# Fitting an antibody to a mixed polar and nonpolar surface of Stard4

The site on mouse StAR-related lipid transfer protein 4 (Stard4) posed a problem of mixed chemistry. Lysines and arginines lay among aspartates, small polar side chains and exposed leucines, so a binder had to cover nonpolar surface while compensating for the water stripped from charged groups.

Target sequence: ASISTKLQNTLIQYHSIKEDEWRVAKKVKDVTVWRKPSEEFNGYLYKAQGVMDDVVNNVIDHIRPGPWRLDWDRLMTSLDVLEHFEENCCVMRYTTAGQLLNIISPREFVDFSYTVGYEEGLLSCGVSVEWSETRPEFVRGYNHPCGWFCVPLKDSPSQSLLTGYIQTDLRGMIPQSAVDTAMASTLANFYSDLRKGLR

Starting antibody Fv: VH: QVQLQESGPGLVKPSQTLSLTCTVSGYSISSGYYWGWIRQHPGKGLEWIGSIYHSGDTYYNPSLKSLVTISADTSKNQFSLKLSSVTAADTAVYYCAREVDYYDSEGYMDVWGQGTTVTVSS VL: DIQMTQSPSSVSASVGDRVTITCKASQGINSYLAWYQQKPGKAPEPLIYAASYLQSGVPSRFSGSGSGTDFTLTISSLQPEDFATYYCQQSYDTPYTFGQGTKLEIK

Structure prediction before any mutation:
């Protein structure tokens, strides 16, 4: 309750950040990725935005914890729901593949996930939580408040606008330039992978 | 050891369709990576044509988009290039290449074929 | 399209020399840059990815640096087998584009 409300309000605040505070980090396949320094950790808050050729509910259902995520998300290697509170919130543990030809070794995350209405669409957001169990094959990363806003596209109700805010501390001893390259590229290509998964 | 080998006709007449095939050995194209085509014009640099993921997801150089088709045949472990309405400007050495996944280094070609020369001449 | 401009177009150097080749992008590309080596009659060979990381099997005399618009490939002690043409390539945005090449000639 308190965590979900604070998380939601934080994402709405990010969604209000003015355009001139953002710098373009990558632009590919009709997706733009921006970034600005994070206020949560020594790193960047990333923003991505692109149009999806599907309705809000189906887009968000493929992003939030559920049966579809591993079918299309090529970076995510496993997903387990550890605690289920309600239909719209849970604690999940997921893992990611190595990145930058294994300069970034596989990571795991334990996140609180919360999905809620936003305007005429949905917001699916998350933040990492403490979880004592660790596994030696993974580095435990930390997601600071993050999420995806999805709203119907005006004048095109079969389409939606998907906007993401991501700030991930990968932890470990990774050069910042490697992190920046991996994060921006992954976020940009998230859209093309998701589009394949929606068919 | 991953190897890529281009095949196809070396001479094509103007206005015809150029068709090339890349045969991959030592790795299944259905297991990952993007698979790309790059060409090198005589005395000039390299030009990326496009890339395909085995699921059929493709992306192309916009300058060639209306003329190019890249496809994959996972049962033969091959991917192919078709370029329609060719002109003398399409004369080049054509390479197929393996493009690493975007989370590794997007657009980076870590394995190349030997190349095949295609001449467009009447 | 992002233009990639290499300098110099050619360079002559002796075995043991330090050689520097530059690549300049027409706009900021962060670190989305690769380097390739191409010997006459052969396909390009991967050398460096993400501006500064060596491909497996590439000798340590090769190094890459830079970010934004200005990038450098350095060979710290030139060897006879380094005679080749070198290309940079950006992957910041599609289409991926290559520099025009730098031909390295051994004296």
């Amino acid at each position: 309750a308190s965590i979900s409300t604070k998380l939601q309000n934080t994402l709405i605040q990010y969604h209000s950040i003015k355009e001139d505070e953002w710098r373009v980090a990558k632009k590919v396949k009709d997706v733009t990725v921006w970034r600005k320094p994070s206020e949560e950790f020594n790193g960047y808050l990333y923003k991505a935005q692109g149009v999806m050729d599907d309705v809000v509910n189906n887009v968000i259902d493929h992003i939030r914890p559920g049966p579809w995520r591993l079918d299309w998300d090529r970076l995510m290697t496993s997903l387990d729901v550890l605690e289920h509170f309600e239909e719209n919130c849970c604690v999940m543990r997921y893992t990611t593949a190595g990145q930058l030809l294994n300069i970034i070794s596989p990571r795991e995350f334990v996140d609180f996930s919360y999905t809620v209405g936003y305007e005429e669409g949905l917001l699916s957001c998350g933040v990492s939580v403490e979880w004592s169990e660790t596994r030696p094959e993974f580095v435990r990363g930390y997601n600071h408040p993050c999420g995806w806003f999805c709203v119907p596209l005006k004048d095109s109700p079969s389409q939606s606008l998907l906007t993401g805010y991501i700030q991930t501390d990968l932890r470990g001893m990774i050069p910042q330039s490697a992190v920046d390259t991996a994060m921006a590229s992954t976020l940009a290509n998230f859209y093309s992978d998701l589009r394949k998964g929606l068919r | 050891q991953v190897q890529l080998q281009e095949s196809g006709p070396g001479l094509v007449k103007p206005s015809q369709t150029l068709s090339l095939t890349c045969t991959v050995s030592g790795y299944s194209i259905s297991s990952g990576y993007y698979w790309g085509w790059i060409r090198q014009h005589p005395g000039k640099g390299l030009e990326w044509i496009g890339s395909i993921y085995h699921s059929g997801d493709t992306y192309y150089n916009p300058s060639l988009k209306s003329l190019v088709t890249i496809s994959a045949d996972t049962s033969k472990n091959q991917f192919s290039l078709k370029l329609s309405s060719v002109t003398a400007a399409d004369t080049a050495v054509y390479y197929c290449a393996r493009e690493v996944d975007y989370y590794d280094s997007e657009g980076y070609m870590d394995v190349w074929g030997q190349g095949t020369t295609v001449t467009v001449s009447s | 399209d992002i233009q990639m401009t290499q300098s110099p177009s050619s360079v002559s150097a002796s075995v043991g020399d330090r050689v520097t080749i530059t690549c300049k992008a027409s706009q900021g590309i962060n670190s989305y840059l690769a380097w390739y080596q191409q010997k006459p009659g052969k396909a390009p060979e991967p050398l460096i990815y993400a501006a500064s990381y060596l491909q497996s099997g590439v000798p340590s005399r090769f190094s890459g640096s830079g970010s934004g618009t200005d990038f450098t490939l350095t060979i710290s002690s030139l060897q006879p087998e380094d005679f080749a043409t070198y290309y940079c390539q950006q992957s910041y945005d599609t289409p991926y584009t290559f520099g025009q090449g730098t031909k390295l000639e051994i004296k």

Antibody residues are marked HC (heavy chain) or LC (light chain), and unmarked residues belong to Stard4. Numbering is sequential along each chain. All structures and outcomes are computational predictions, untested by experiment. Each trial modified the best design so far, called the parent sequence.

## Trial 1: HC D57S, HC E106F and LC D93S

HC Asp57 rested against Lys196, and LC Asp93 against Lys27. HC Glu106, in CDR-H3, formed salt bridges with Lys26 and Lys29 and hydrogen bonds with Ser185 and Asn189.

The substitutions were predicted to weaken binding and were discarded. No reliable binding geometry emerged. Phenylalanine cannot reproduce glutamate's polar interactions, a plausible cause, although it was not tested alone.

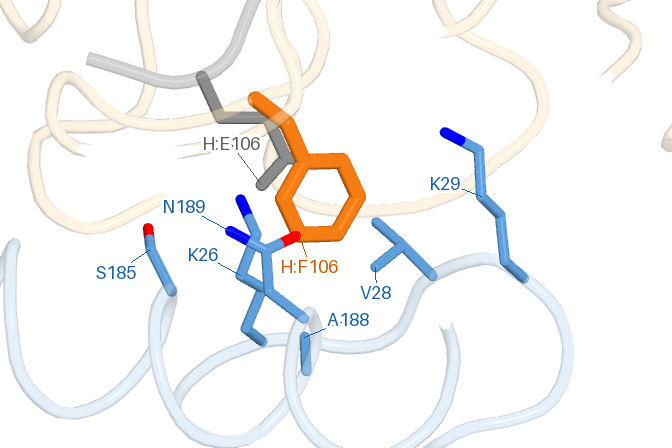
HC E106F near Lys26, Lys29, Ser185 and Asn189, with the old side chain gray, the new one orange and target residues blue. Throughout, dashed lines are the polar contacts of just the one model drawn; some don't hold up in repeat predictions, and the text doesn't count them.

## Trial 2: HC D57E and LC D93E

The same aspartates, beside Lys196 and Lys27 respectively, were each lengthened by a methylene group.

Predicted affinity increased, and both substitutions entered the parent sequence. HC Glu57 grazed Ser192, Arg195, Lys196 and Arg199, while LC Glu93 stayed against Lys27. Elsewhere, HC Glu99 gained a salt bridge to Lys29 and HC Tyr34 met Lys29 and Lys196, though HC Tyr53 and HC Tyr102 lost contacts. The benefit may therefore have been indirect.

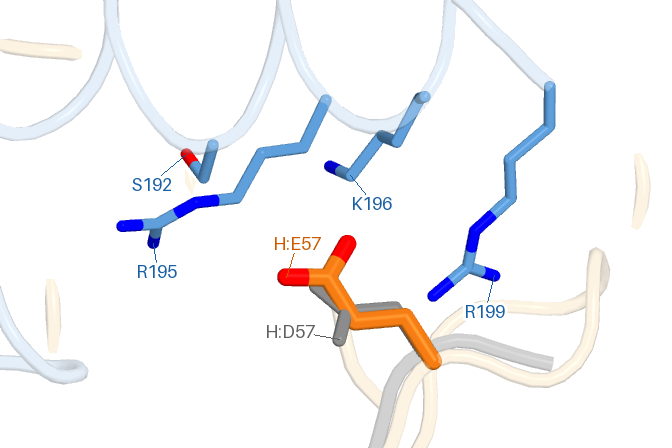
HC D57E near Ser192, Arg195, Lys196 and Arg199, with the old binder superimposed on the new pose.

## Trial 3: HC E57S, HC D101E and LC E93S

HC Asp101, in CDR-H3, held Arg74 through a salt bridge and a backbone hydrogen bond. It was lengthened, while the glutamates near Arg199 and Lys27 became serines.

The modelled interface deteriorated, so the parent sequence stood. HC Ser57 hydrogen-bonded to Arg199, and LC Ser93 still touched Lys27. HC Glu101 bridged Arg74 and Lys196 but approached the like-charged Asp193, and packing on Gln99, Leu100 and Leu101 was lost elsewhere. These costs may have outweighed the new bonds.

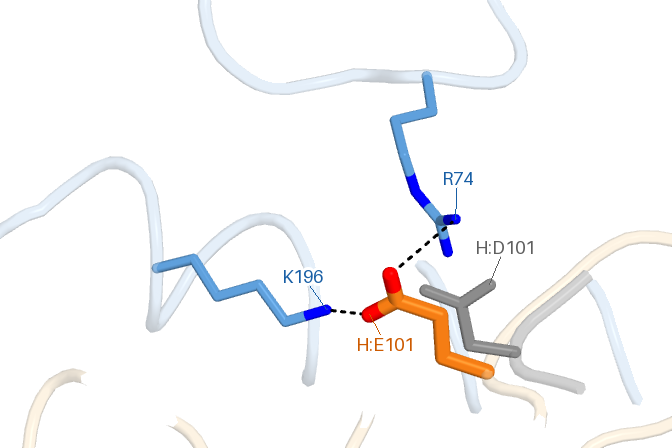
HC D101E beside Arg74 and Lys196.

## Trial 4: LC Y92W and LC E93P

In CDR-L3, LC Tyr92 lay along Val24, Ala25 and Lys26 and shared a backbone hydrogen bond with Lys27, which LC Glu93 also touched.

This pair was predicted to be very harmful and was dropped. The antibody could not be placed with confidence. Proline restricts the backbone and lacks an amide hydrogen, so it may have disturbed the loop's fit against the target strand.

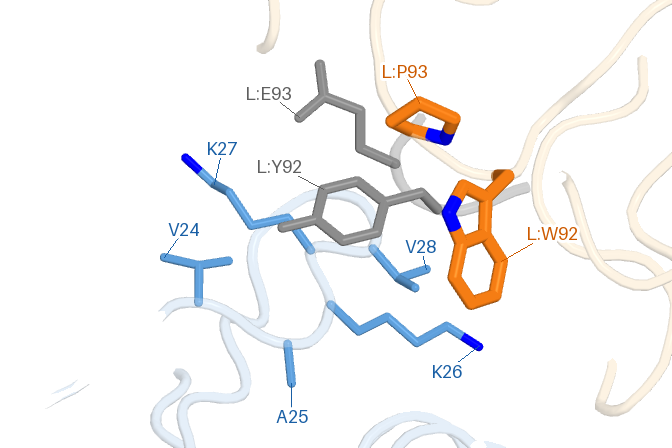
LC Y92W and LC E93P beside the target segment from Val24 to Val28.

## Trial 5: HC S105T and LC Y92W

Tryptophan again replaced the tyrosine lying along Val24 to Lys26, now accompanied by a substitution at HC Ser105, which had no persistent target contact.

The modelled interface improved, and both substitutions were kept. The antibody shifted, with LC Trp92 hydrogen-bonding to the Ala25 backbone and contacting Lys26, Thr181 and Ala184, while HC Asp101 lost its salt bridge to Arg74. HC Thr105 stayed clear of the target. The larger ring probably helped by spanning strand and helix, which also cast suspicion on the proline in trial 4.

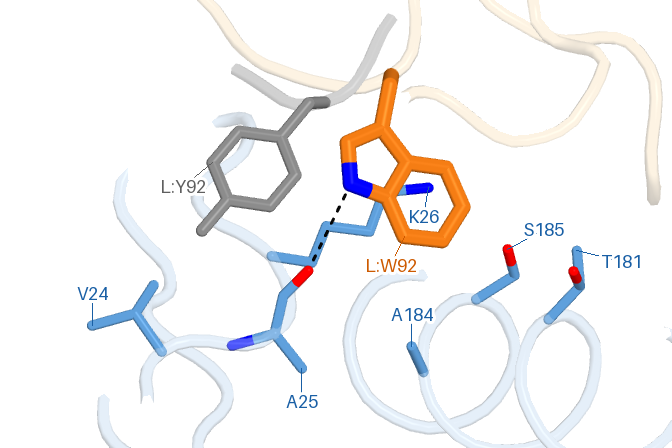
LC Y92W among Ala25, Lys26, Thr181 and Ala184.

## Trial 6: HC Y34H, HC Y103S, LC W92N and LC E93F

HC Tyr34 leaned on Lys29 and Lys196, while HC Tyr103 touched Arg74, Leu75, Thr186 and Asn189. LC Trp92 spanned strand and helix, and LC Glu93 contacted Lys26 and Lys27.

Predicted affinity decreased sharply, and the set was rejected. No dependable complex was obtained. Shrinking three aromatic side chains probably sacrificed packing, but the blame could not be divided.

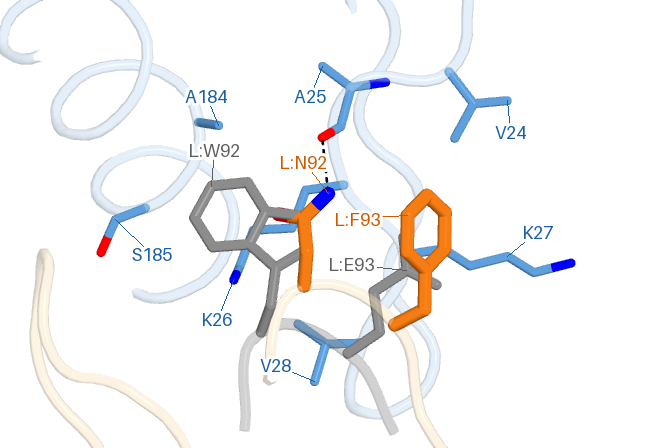
LC W92N and LC E93F near Ala25, Lys26, Lys27 and Ala184.

## Trial 7: HC E57N, HC Y102E, LC K24R and LC E93S

HC Glu57 lay against Arg195, HC Tyr102 only brushed Arg74, and LC Lys24 had no stable contact. LC Glu93 touched Lys26 and Lys27 and hydrogen-bonded to the latter's backbone.

The combination was predicted to strengthen binding greatly and became the parent sequence. LC Ser93 kept the backbone bond, HC Asn57 and HC Glu102 made only glancing contacts, and LC Arg24 made none. HC Asp101 regained its salt bridge to Arg74. That bridge and the added negative charge near Arg74 may have helped, but the contacts did not fully explain so large a gain.

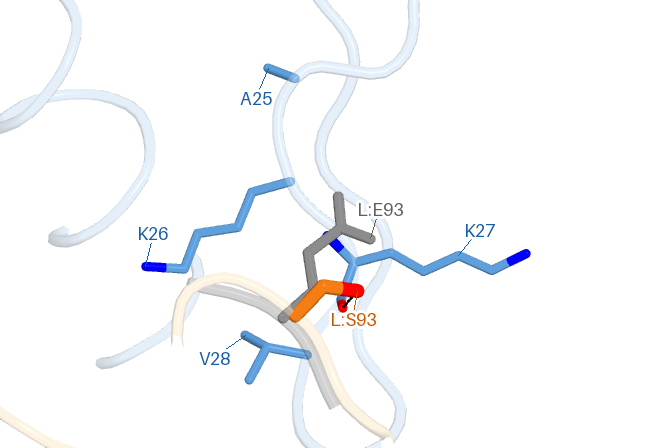
LC E93S beside Lys26, Lys27 and Val28.

## Trial 8: LC N30Y

LC Asn30, in CDR-L1, sat against Thr181 and hydrogen-bonded to it.

Tyrosine left predicted affinity essentially unchanged and was not adopted. Its ring covered Asp180 and Thr181, apparently trading a hydrogen bond for packing of similar value.

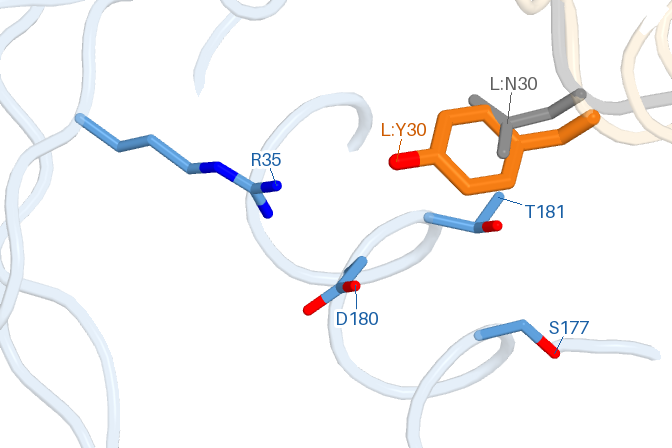
LC N30Y near Arg35, Ser177, Asp180 and Thr181.

## Trial 9: HC Y53M, HC N57W, LC W92Y and LC S93W

In CDR-H2, HC Tyr53 rested on Lys196 and HC Asn57 skimmed Arg195 and Lys196. LC Trp92 reached Thr181 and Ala184, while LC Ser93 bonded to the Lys27 backbone.

The modelled interface deteriorated markedly, and nothing was retained. HC Met53 and HC Trp57 both contacted Arg195, and LC Trp93 met Val24 and Lys27. LC Tyr92 held the strand but no longer reached the helix. That loss agreed with trial 5, although the other substitutions could also have contributed.

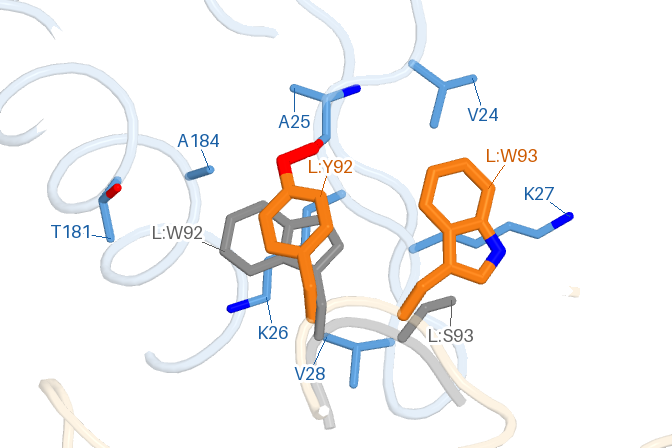
LC W92Y and LC S93W near Val24, Lys26, Lys27, Thr181 and Ala184.

## Trial 10: HC D101T, HC E102D and HC Y103Q

HC Asp101 formed salt bridges with Arg74 and Lys196, HC Glu102 grazed Arg74, and HC Tyr103 lay against Arg74, Leu75 and Asn189.

A large decrease in predicted affinity left the parent sequence in place. HC Thr101 kept only the backbone bond to Arg74, HC Asp102 remained peripheral, and HC Gln103 hydrogen-bonded to Gln99 and Thr186. Removing the carboxylate between two basic residues was a likely cause, though not an isolated one.

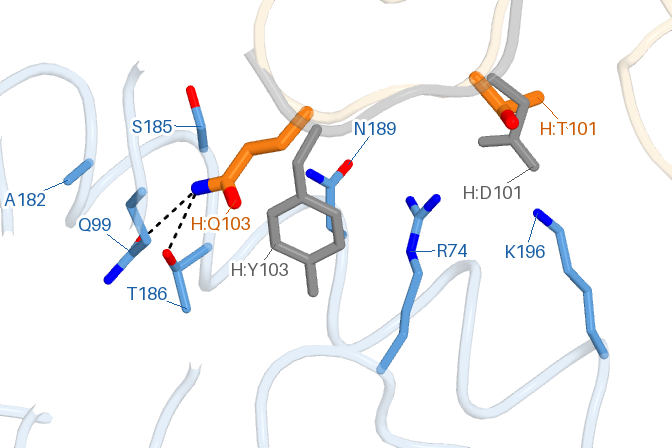
HC Y103Q and HC D101T among Arg74, Gln99, Thr186 and Lys196.

## Trial 11: HC T105I, LC N30W and LC Y53T

HC Thr105 had no lasting contact, LC Asn30 bonded to Thr181, and LC Tyr53, in CDR-L2, touched Leu101.

The set was predicted to be harmless but offered no advantage, and the parent sequence stayed. LC Trp30 spread over Ser177, Asp180 and Thr181, whereas HC Ile105 and LC Thr53 did not engage the target. Packing gained may have balanced packing lost.

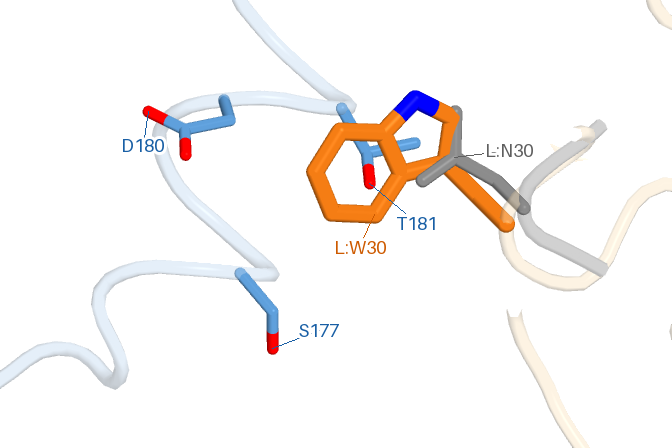
LC N30W beside Ser177, Asp180 and Thr181.

## Trial 12: HC T105I, LC G28E, LC N30Y, LC Y53T and LC S93Y

Neither HC Thr105 nor LC Gly28 had a steady partner. LC Asn30 contacted Thr181, LC Tyr53 touched Leu101, and LC Ser93 bonded to the Lys27 backbone.

Together the substitutions were predicted to be slightly helpful, and all were carried forward. LC Tyr30 covered Asp180 and Thr181, LC Tyr93 lay against Lys26 and Lys27, and the other new residues remained off the target. HC Glu106 regained a salt bridge to Lys26, and LC Trp92 reached Ser185. Aromatic packing along the lysines may have contributed, but no substitution could be credited alone.

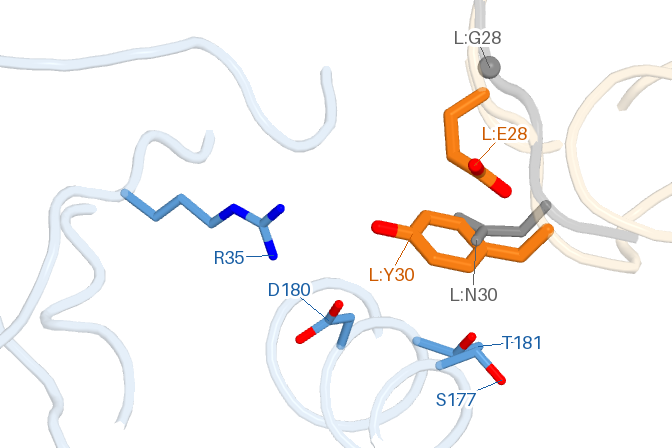
LC N30Y and LC G28E, shown with Arg35, Ser177, Asp180 and Thr181.

## Trial 13: LC Y32Q

In this parent sequence, LC Tyr32 of CDR-L1 made only faint contact with Lys26, Thr181 and Ser185.

Predicted binding was about the same, and the tyrosine was kept. LC Gln32 merely brushed Ser185, and the ring had apparently been contributing little.

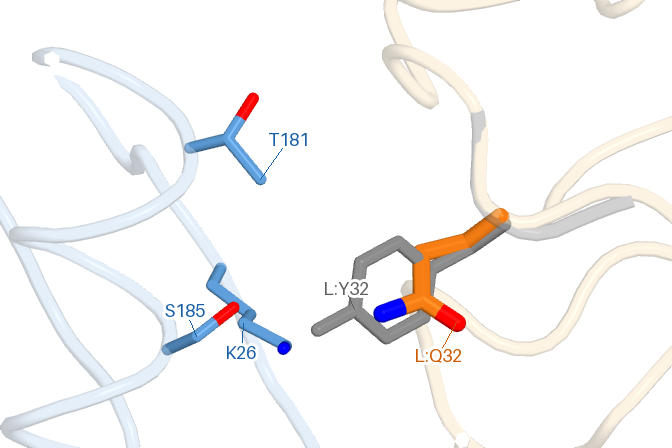
LC Y32Q near Lys26, Thr181 and Ser185.

## Trial 14: HC Y103T

HC Tyr103 nestled against Arg74, Leu75, Thr186 and Asn189.

Threonine was predicted to be neutral and was not adopted. It only skimmed Arg74 and Asn189, so the contacts did not explain the tolerance. The result suggested that losing this ring was not the main problem in trials 6 and 10.

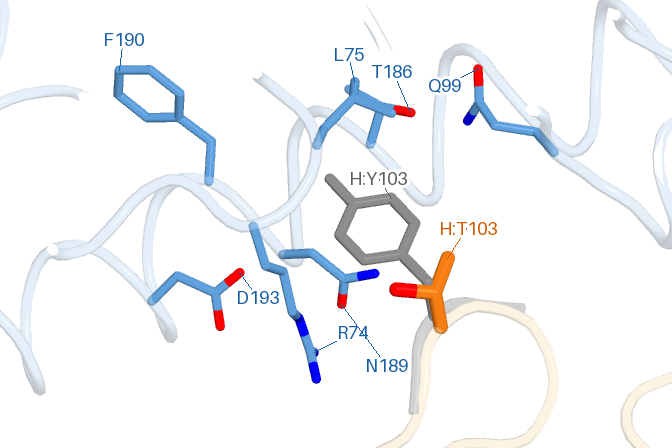
HC Y103T among Arg74, Leu75, Thr186 and Asn189.

## The final design

The best design came from trial 12, with predicted binding far stronger than at the start. It carried HC D57N, Y102E and S105I, together with LC K24R, G28E, N30Y, Y53T, Y92W and D93Y, and its interface was modelled with confidence.

Final sequence: VH: QVQLQESGPGLVKPSQTLSLTCTVSGYSISSGYYWGWIRQHPGKGLEWIGSIYHSGNTYYNPSLKSLVTISADTSKNQFSLKLSSVTAADTAVYYCAREVDEYDIEGYMDVWGQGTTVTVSS VL: DIQMTQSPSSVSASVGDRVTITCRASQEIYSYLAWYQQKPGKAPEPLIYAASTLQSGVPSRFSGSGSGTDFTLTISSLQPEDFATYYCQQSWYTPYTFGQGTKLEIK

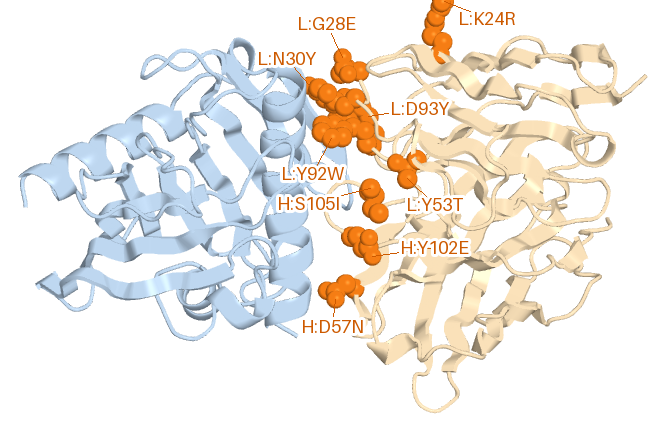
The final complex, with Stard4 pale blue, the antibody pale orange and side chains that differ from the start as orange spheres.

## What Stard4 wants from a binder

The predictions favored CDR-H3 carboxylates facing the target's basic residues: HC Glu99 at Lys29, HC Asp101 between Arg74 and Lys196, and HC Glu106 at Lys26. They also favored tryptophan at LC 92, linking the Lys26 strand to the helix at Thr181 and Ala184. HC Tyr34 and HC Tyr53 supplied packing against lysines, and LC Thr94 paired with the Lys27 backbone.

LC 30 accepted large aromatics, LC 32 and HC 103 tolerated smaller polar residues, and serine or tyrosine at LC 93 appeared in improved designs. The predictions argued against removing the charge at HC 101 or HC 106, shrinking LC Trp92, or placing proline at LC 93. Each of those warnings rests on combined substitutions and remains an inference.